Substitutions in a nanobody against a DUF2288 domain-containing protein

The target is a DUF2288 domain-containing protein from Pseudomonadota.

Target sequence: MTDTSPLSSADQQLLRAKLNTETARIHWQELQRYFAAGKLISVAAELDLIEVAYQLASDNAAQLQQWLAAGLVQRVQDDQASQWQADEQEFWAVVVRPWVVIQPMKKEAH

Starting nanobody, numbered sequentially along the chain: QVKLEESGGGSVQTGGSLRLTCAASGRAFSRAVVGWFRQAPGKEREFVSGISSGGSSTGYADSVKGRFTISRDNAKNTVDLQMNSLKPEDTAIYYCAAGYLTTDYSAEDWYDYWGQGTQVTVSS

This is the structural model for those sequences.
């Protein structure tokens, strides 16, 4: 019998808190080598970075497939990388091995 | 671009002390995790000590616990490694490294920037 029971509510909260604590503010310059290694996964502005990281860490393939199909989560592409380099873009980032999950910080003024 | 420079290396006798300093220039060193690593001739580079960006968490290799103390001064953009009770097996080139994403101080792959190293020699 395979036990696939989900984490308890308390354990889920602990994992989300851990991911939140491990989330860093980072410049594109510090992400370039992870992009070159194919390790960057971007998260669209309308999603919650911590929730995406949580589902990735929890191996929730169904939810991840929905986000991938909708283009809300994706491996970072060459044209994105070029634009972010030019913009000197900053990100929220969290490690979910082997990936680095990133979300662009808004530069909106108003 | 972060640039790291180690200083404070040199030669001491067994039982002596040295203080290494890792000085940084560039972006937001205060947000970086910093690690010290060392490499003796013919050996693989090994973890020595690490410190969180705020300084509230530290880690040490078992071989240096109780003898080495890591600290940081974010206003000066420095991280220091105080090395007491030095032994000949502490002889190595010591490197500081900085990473913005690492949560495992010993995991070299996640450090983004590395210094050139400073030699520490402990004679009997």
């Amino acid at each position: 019998m395979t036990d696939t029971s989900p984490l308890s509510s308390a354990d889920q909260q602990l994992l989300r808190a851990k991911l939140n604590t491990e989330t860093a503010r980072i410049h594109w310059q510090e992400l370039q080598r992870y992009f070159a290694a194919g390790k960057l996964i971007s998260v669209a502005a309308e999603l919650d970075l911590i929730e995406v990281a949580y589902q990735l860490a929890s191996d929730n393939a169904a939810q991840l497939q929905q986000w991938l199909a909708a283009g809300l989560v994706q491996r970072v592409q060459d044209d994105q990388a070029s634009q972010w380099q030019a913009d000197e873009q900053e990100f929220w980032a969290v490690v979910v091995r082997p990936w680095v999950v990133i979300q662009p910080m808004k530069k909106e003024a108003h | 671009q972060v640039k790291l420079e180690e200083s404070g290396g040199g030669s001491v006798q067994t039982g002596g002390s040295l203080r290494l300093t890792c000085a940084a220039s560039g972006r937001a060193f205060s947000r970086a995790v910093v690690g010290w690593f060392r490499q003796a001739p013919g050996k693989e580079r090994e973890f020595v000590s690490g410190i969180s960006s705020g300084g509230s968490s530290t880690g040490y290799a078992d071989s240096v616990k109780g003898r080495f103390t890591i600290s940081r001064d974010n206003a000066k953009n420095t991280v220091d490694l105080q090395m007491n009770s030095l032994k000949p097996e502490d002889t190595a080139i010591y490197y500081c490294a900085a990473g913005y994403l690492t949560t495992d101080y010993s995991a070299e792959d996640w450090y983004d920037y590395w210094g050139q190293g400073t030699q520490v020699t402990v004679s009997s």

The structures and effects described here come from a computational model and have not been verified by measurement.

The first candidate changes the binder's aspartate 112 to valine, in CDR3. The starting design, which serves as the template, cannot be placed reliably on the target, so Asp112 has no identifiable partner. The valine variant is predicted to be the weaker binder. Its placement is also uncertain, so no contact explains the loss, and the template stays.

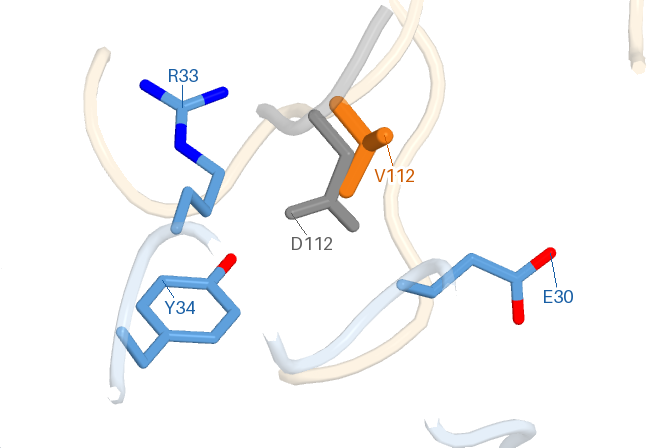
Aspartate 112 to valine, with the old side chain in gray, the new one in orange and the target's Glu30, Arg33 and Tyr34 in blue. The close-ups each come from a single predicted structure, whose polar contacts are dashed; the description keeps to bonds found in a majority of the models.

The next candidate changes leucine 101 to proline, also in CDR3, where the leucine's contacts are unknown. Predicted affinity is diminished relative to the template. No dependable binding mode emerges, though proline both shortens the hydrophobic side chain and restricts the backbone, and either could be costly.

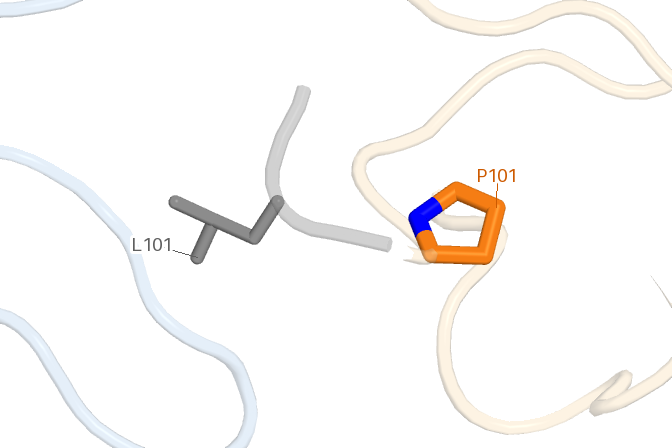
Leucine 101 to proline, with the old binder overlaid on the new pose and no target residue near enough to draw.

Three CDR3 substitutions come together: leucine 101 to methionine, tryptophan 110 to tyrosine and aspartate 112 to phenylalanine. None of the original residues has an established partner. The combination reduces predicted binding. The complex remains unresolved, and the loss cannot be assigned to any one change.

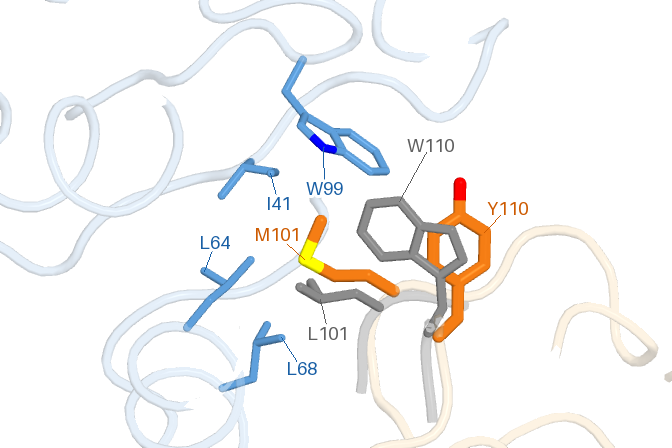
Leucine 101 to methionine and tryptophan 110 to tyrosine, with the old binder overlaid on the new pose, near the target's Ile41, Leu64, Leu68 and Trp99.

In CDR1, a candidate changes arginine 27 to tyrosine, at a position with no assignable contacts. The modelled grip on the target loosens. An aromatic ring replaces a positive charge, but the model gives no trustworthy view of what the ring meets.

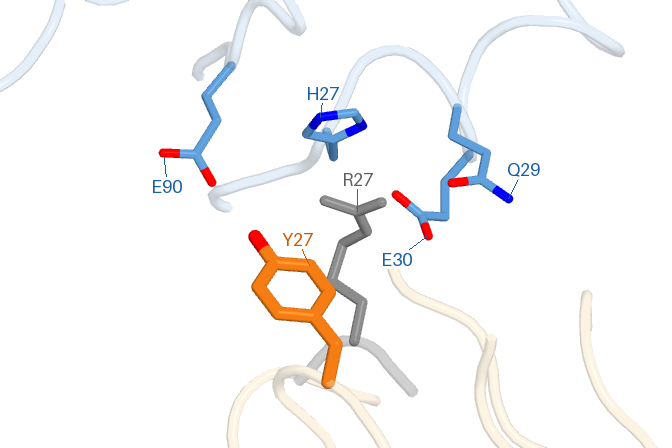
Arginine 27 to tyrosine, with the target's His27, Gln29, Glu30 and Glu90.

Back in CDR3, the substitution is tyrosine 111 to glutamate, and what the tyrosine touches is undetermined. With glutamate introduced, the complex is expected to be weaker. The orientation is still unsettled; one possibility is that extra negative charge suits this already acidic loop less well than a ring.

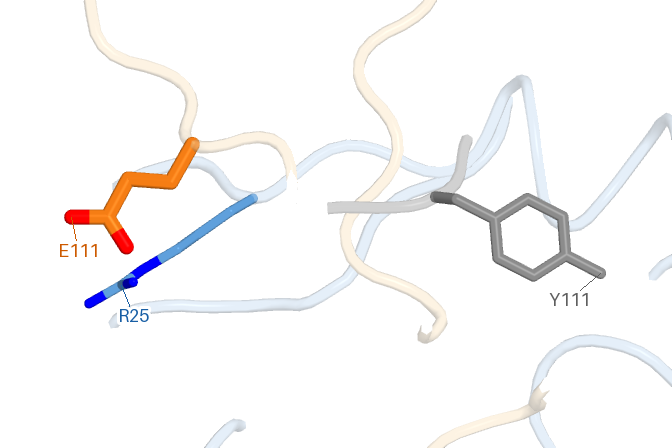
Tyrosine 111 to glutamate, with the old binder overlaid on the new pose, near the target's Arg25.

Another candidate changes arginine 31 to histidine in CDR1, again without a known partner for the original residue. Toward the target, this variant is predicted to be neither appreciably stronger nor weaker. It is no easier to place, so the tie says little about the position's role, and Arg31 is kept.

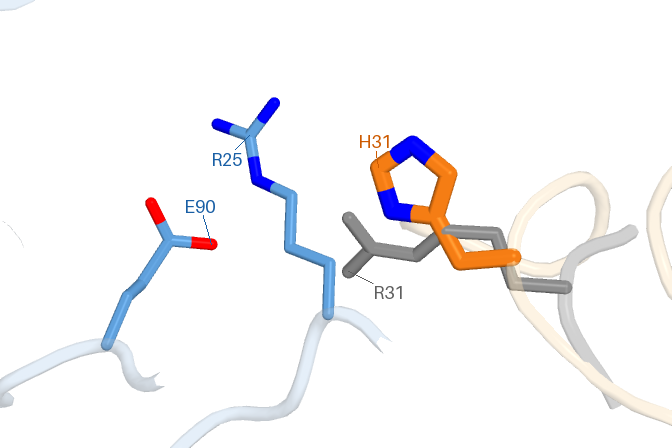
Arginine 31 to histidine, with the target's Arg25 and Glu90.

The following substitution is leucine 101 to valine, with the leucine's surroundings still undefined. Computed affinity falls below that of the template. There are no reliable contacts to inspect, but valine, like proline, is shorter than leucine, which suggests that reach may matter here.

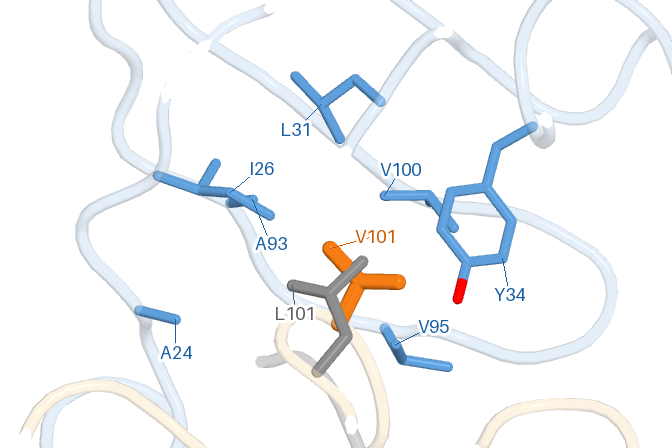
Leucine 101 to valine, with target residues including Ile26, Tyr34, Val95 and Val100.

A candidate changes arginine 27 to asparagine, replacing the unplaced CDR1 side chain with a small amide. The effect is to reduce predicted binding. Both replacements at this position remove a positive charge, a possible common cause that the uncertain structures cannot confirm.

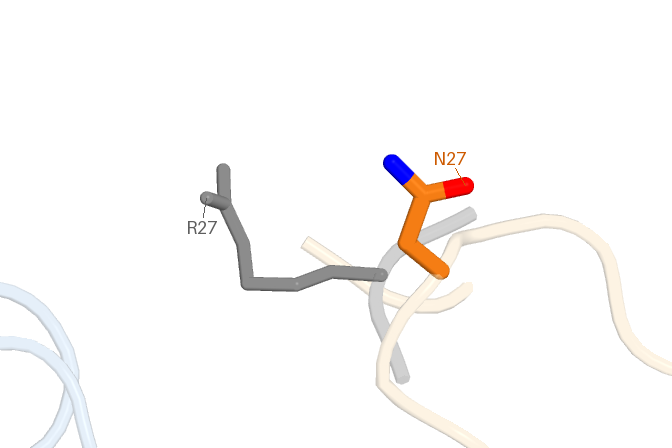
Arginine 27 to asparagine, with the old binder overlaid on the new pose and no target residue within drawing range.

Next is aspartate 104 to tyrosine, at a CDR3 position whose partners are unknown. The variant's predicted hold on the target loosens. It too lacks a well-defined position on the target, leaving the result unexplained.

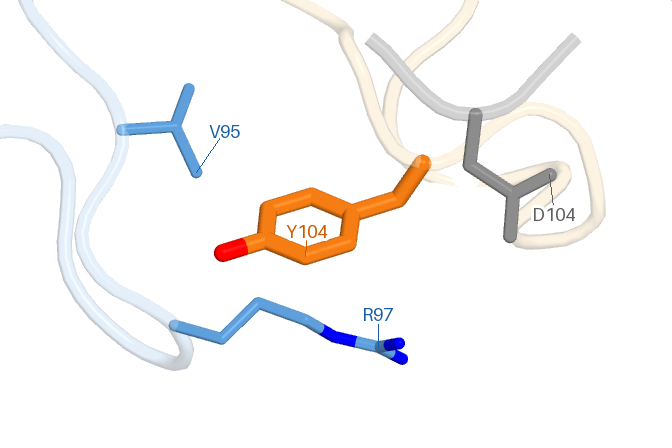
Aspartate 104 to tyrosine, with the target's Val95 and Arg97.

A further CDR3 candidate changes tyrosine 100 to alanine; the tyrosine has no assigned contacts in the template. When alanine is introduced, the modelled complex is weaker. No clear interface appears, although removing a whole aromatic ring plausibly takes away useful packing surface.

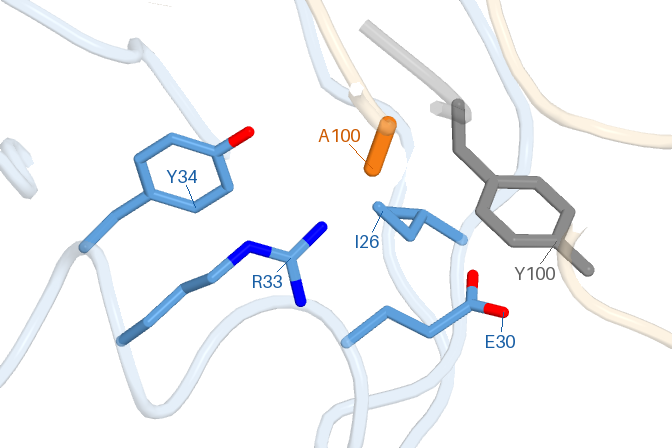
Tyrosine 100 to alanine, with the target's Ile26, Glu30, Arg33 and Tyr34.

Leucine 101 to phenylalanine is paired with threonine 103 to arginine, both at CDR3 positions without defined partners. Built from the unchanged template, this variant is the weaker predicted binder. Both side chains grow, but the docking remains doubtful and their effects cannot be separated.

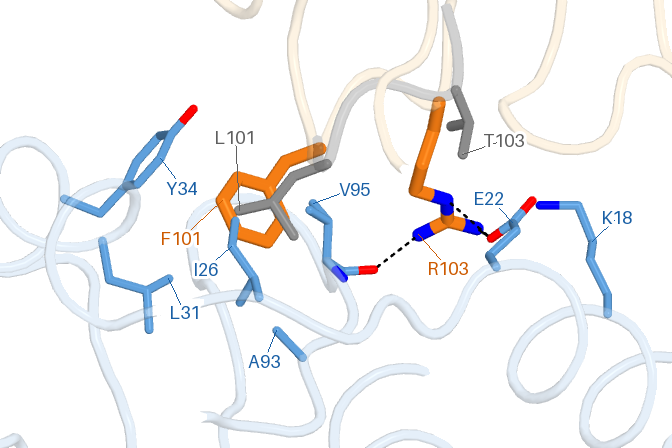
Leucine 101 to phenylalanine and threonine 103 to arginine, with target residues including Glu22, Ile26, Tyr34 and Val95.

Another pair combines glycine 54 to serine in CDR2 with threonine 102 to tryptophan in CDR3. Neither original residue can be located against the target. Predicted affinity improves over the template, and the nanobody now takes up a defined position. Its Trp102 rests against the target's Glu22, in a helix, while Ser54 makes no lasting contact. The broad indole ring may anchor the loop by covering the glutamate's aliphatic stem, but neither substitution is tested alone. Both enter the template.

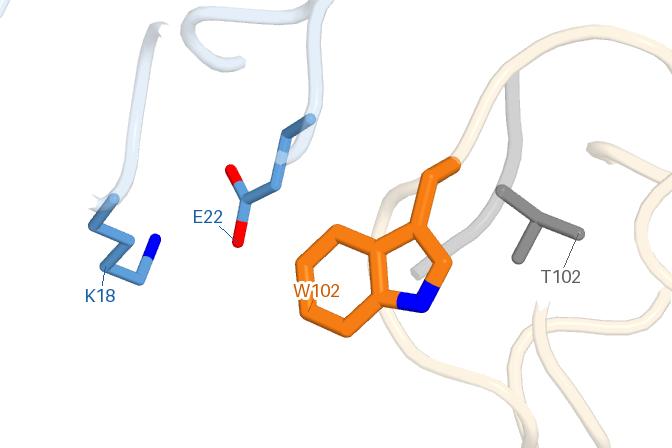
Threonine 102 to tryptophan, with the target's Lys18 and Glu22.

On this template, a candidate changes aspartate 112 to proline. The binder's Asp112 forms a salt bridge with Arg33, in a target helix. The substitution boosts predicted binding. Pro112 lies against that same arginine, while the binder's Asp109 gives up a backbone hydrogen bond to Arg33 and gains a salt bridge with the target's Arg97. Proline may hold CDR3 in a favorable shape while offering a nonpolar surface to the arginine's stem. Valine, and phenylalanine in combination, brought no gain here, which hints that hydrophobicity alone is insufficient, although both were tried on the earlier template. Proline is carried forward.

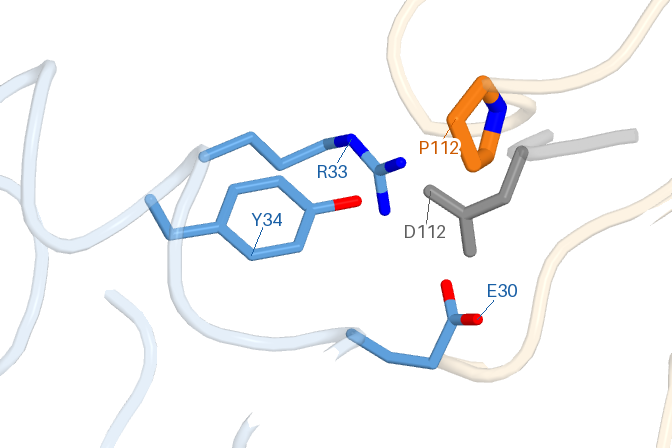
Aspartate 112 to proline, with the target's Glu30, Arg33 and Tyr34.

In CDR2, the substitution is serine 53 to tryptophan, where the serine has no persistent contact with the target. The modelled grip tightens. The binder's Trp53 spreads across the target's Glu22, Thr23 and Ala24, where a helix passes through a short loop into a strand. The large ring probably reaches surface that serine cannot, extending the patch already covered by the binder's Trp102. This candidate becomes the template.

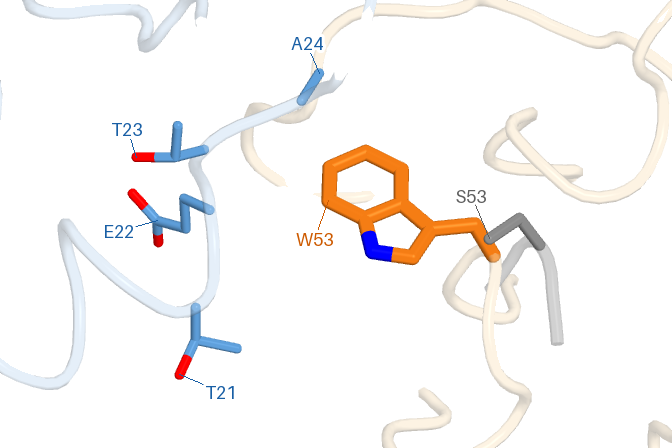
Serine 53 to tryptophan, with the target's Thr21, Glu22, Thr23 and Ala24.

One candidate combines alanine 28 to glycine in CDR1 with threonine 103 to serine and tyrosine 105 to phenylalanine in CDR3. The binder's Thr103 only grazes the target's Arg97, and Ala28 and Tyr105 make no consistent contact. With the three substitutions introduced, the predicted complex is tighter. Ser103 brushes the target's Val95 as well as Arg97, while Gly28 and Phe105 remain without steady partners. Such small differences in contact do not explain the gain, and no single change can take the credit. All three join the template.

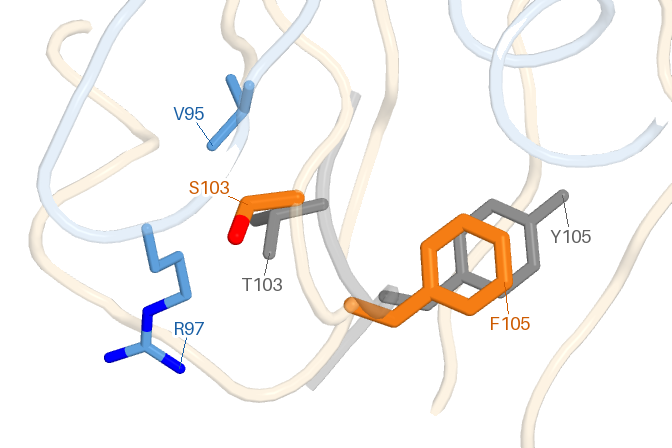
Threonine 103 to serine and tyrosine 105 to phenylalanine, with the target's Val95 and Arg97.

A CDR3 pair changes serine 103 to aspartate and tyrosine 113 to arginine. The binder's Ser103 lightly touches the target's Val95 and Arg97, while its Tyr113 both lies against the target's Glu30 and hydrogen-bonds to it. This variant is predicted to be a far weaker binder than the template. Asp103 presses on Val95 and forms a salt bridge with Arg97; Arg113 forms one with Glu30 but also approaches the target's positively charged Arg33. That repulsion, the loss of the tyrosine ring or the cost of placing a carboxylate against a valine could outweigh the new ion pairs. Their shares cannot be separated, and neither substitution is kept.

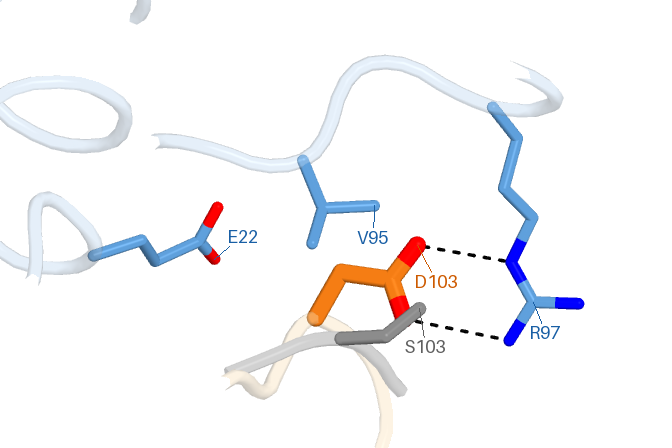
Serine 103 to aspartate, with the target's Glu22, Val95 and Arg97.

The best design overall therefore carries Gly28, Trp53, Ser54, Trp102, Ser103, Phe105 and Pro112. It is predicted to bind far better than the starting nanobody, and its interface is modelled with confidence.

Final sequence: QVKLEESGGGSVQTGGSLRLTCAASGRGFSRAVVGWFRQAPGKEREFVSGISWSGSSTGYADSVKGRFTISRDNAKNTVDLQMNSLKPEDTAIYYCAAGYLWSDFSAEDWYPYWGQGTQVTVSS

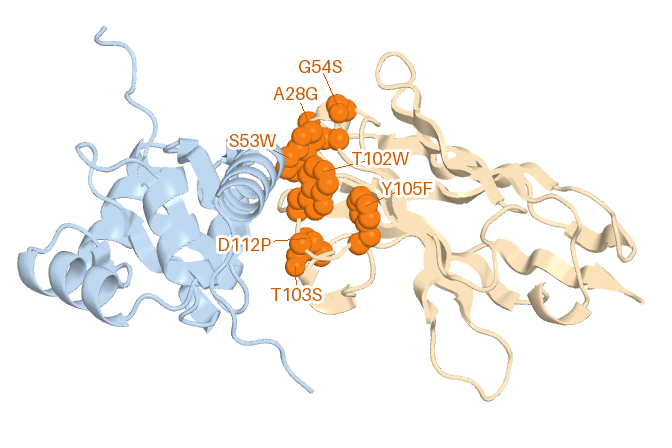
The final complex, with the target in pale blue, the binder in pale orange and the side chains that differ from the start as orange spheres.

The predictions favor a binder that covers the target's hydrophobic patch, formed by Ile26, Tyr34, Val95 and Val100, with nonpolar CDR3 side chains. The binder's Leu101 touches this whole patch, its Trp110 meets Tyr34, Val95 and Val100, and its Tyr100 lies on Ile26 and Glu30. All are original residues, and every candidate that replaces one has lower predicted affinity, though those comparisons precede a defined binding mode. Alongside this patch, the target's stretch from Thr21 to Ala24 appears to suit broad aromatic rings, supplied by the binder's Trp53 and Trp102.

At the helix bearing the target's Glu30 and Arg33, the model favors proline at binder position 112 and a tyrosine at 113 that can both pack and hydrogen-bond. The binder's Arg31 pairs with the target's Glu90 and rests against its Arg25 despite their like charges, but the evidence that arginine is needed there is thin. A small neutral residue fits binder position 103.

The predictions argue against shortening Leu101, removing the rings at binder positions 100 and 111, replacing the binder's Arg27 with tyrosine or asparagine, and introducing charges at 103 and 113 together. On this target, well-fitted packing appears a better guide to predicted affinity than added salt bridges.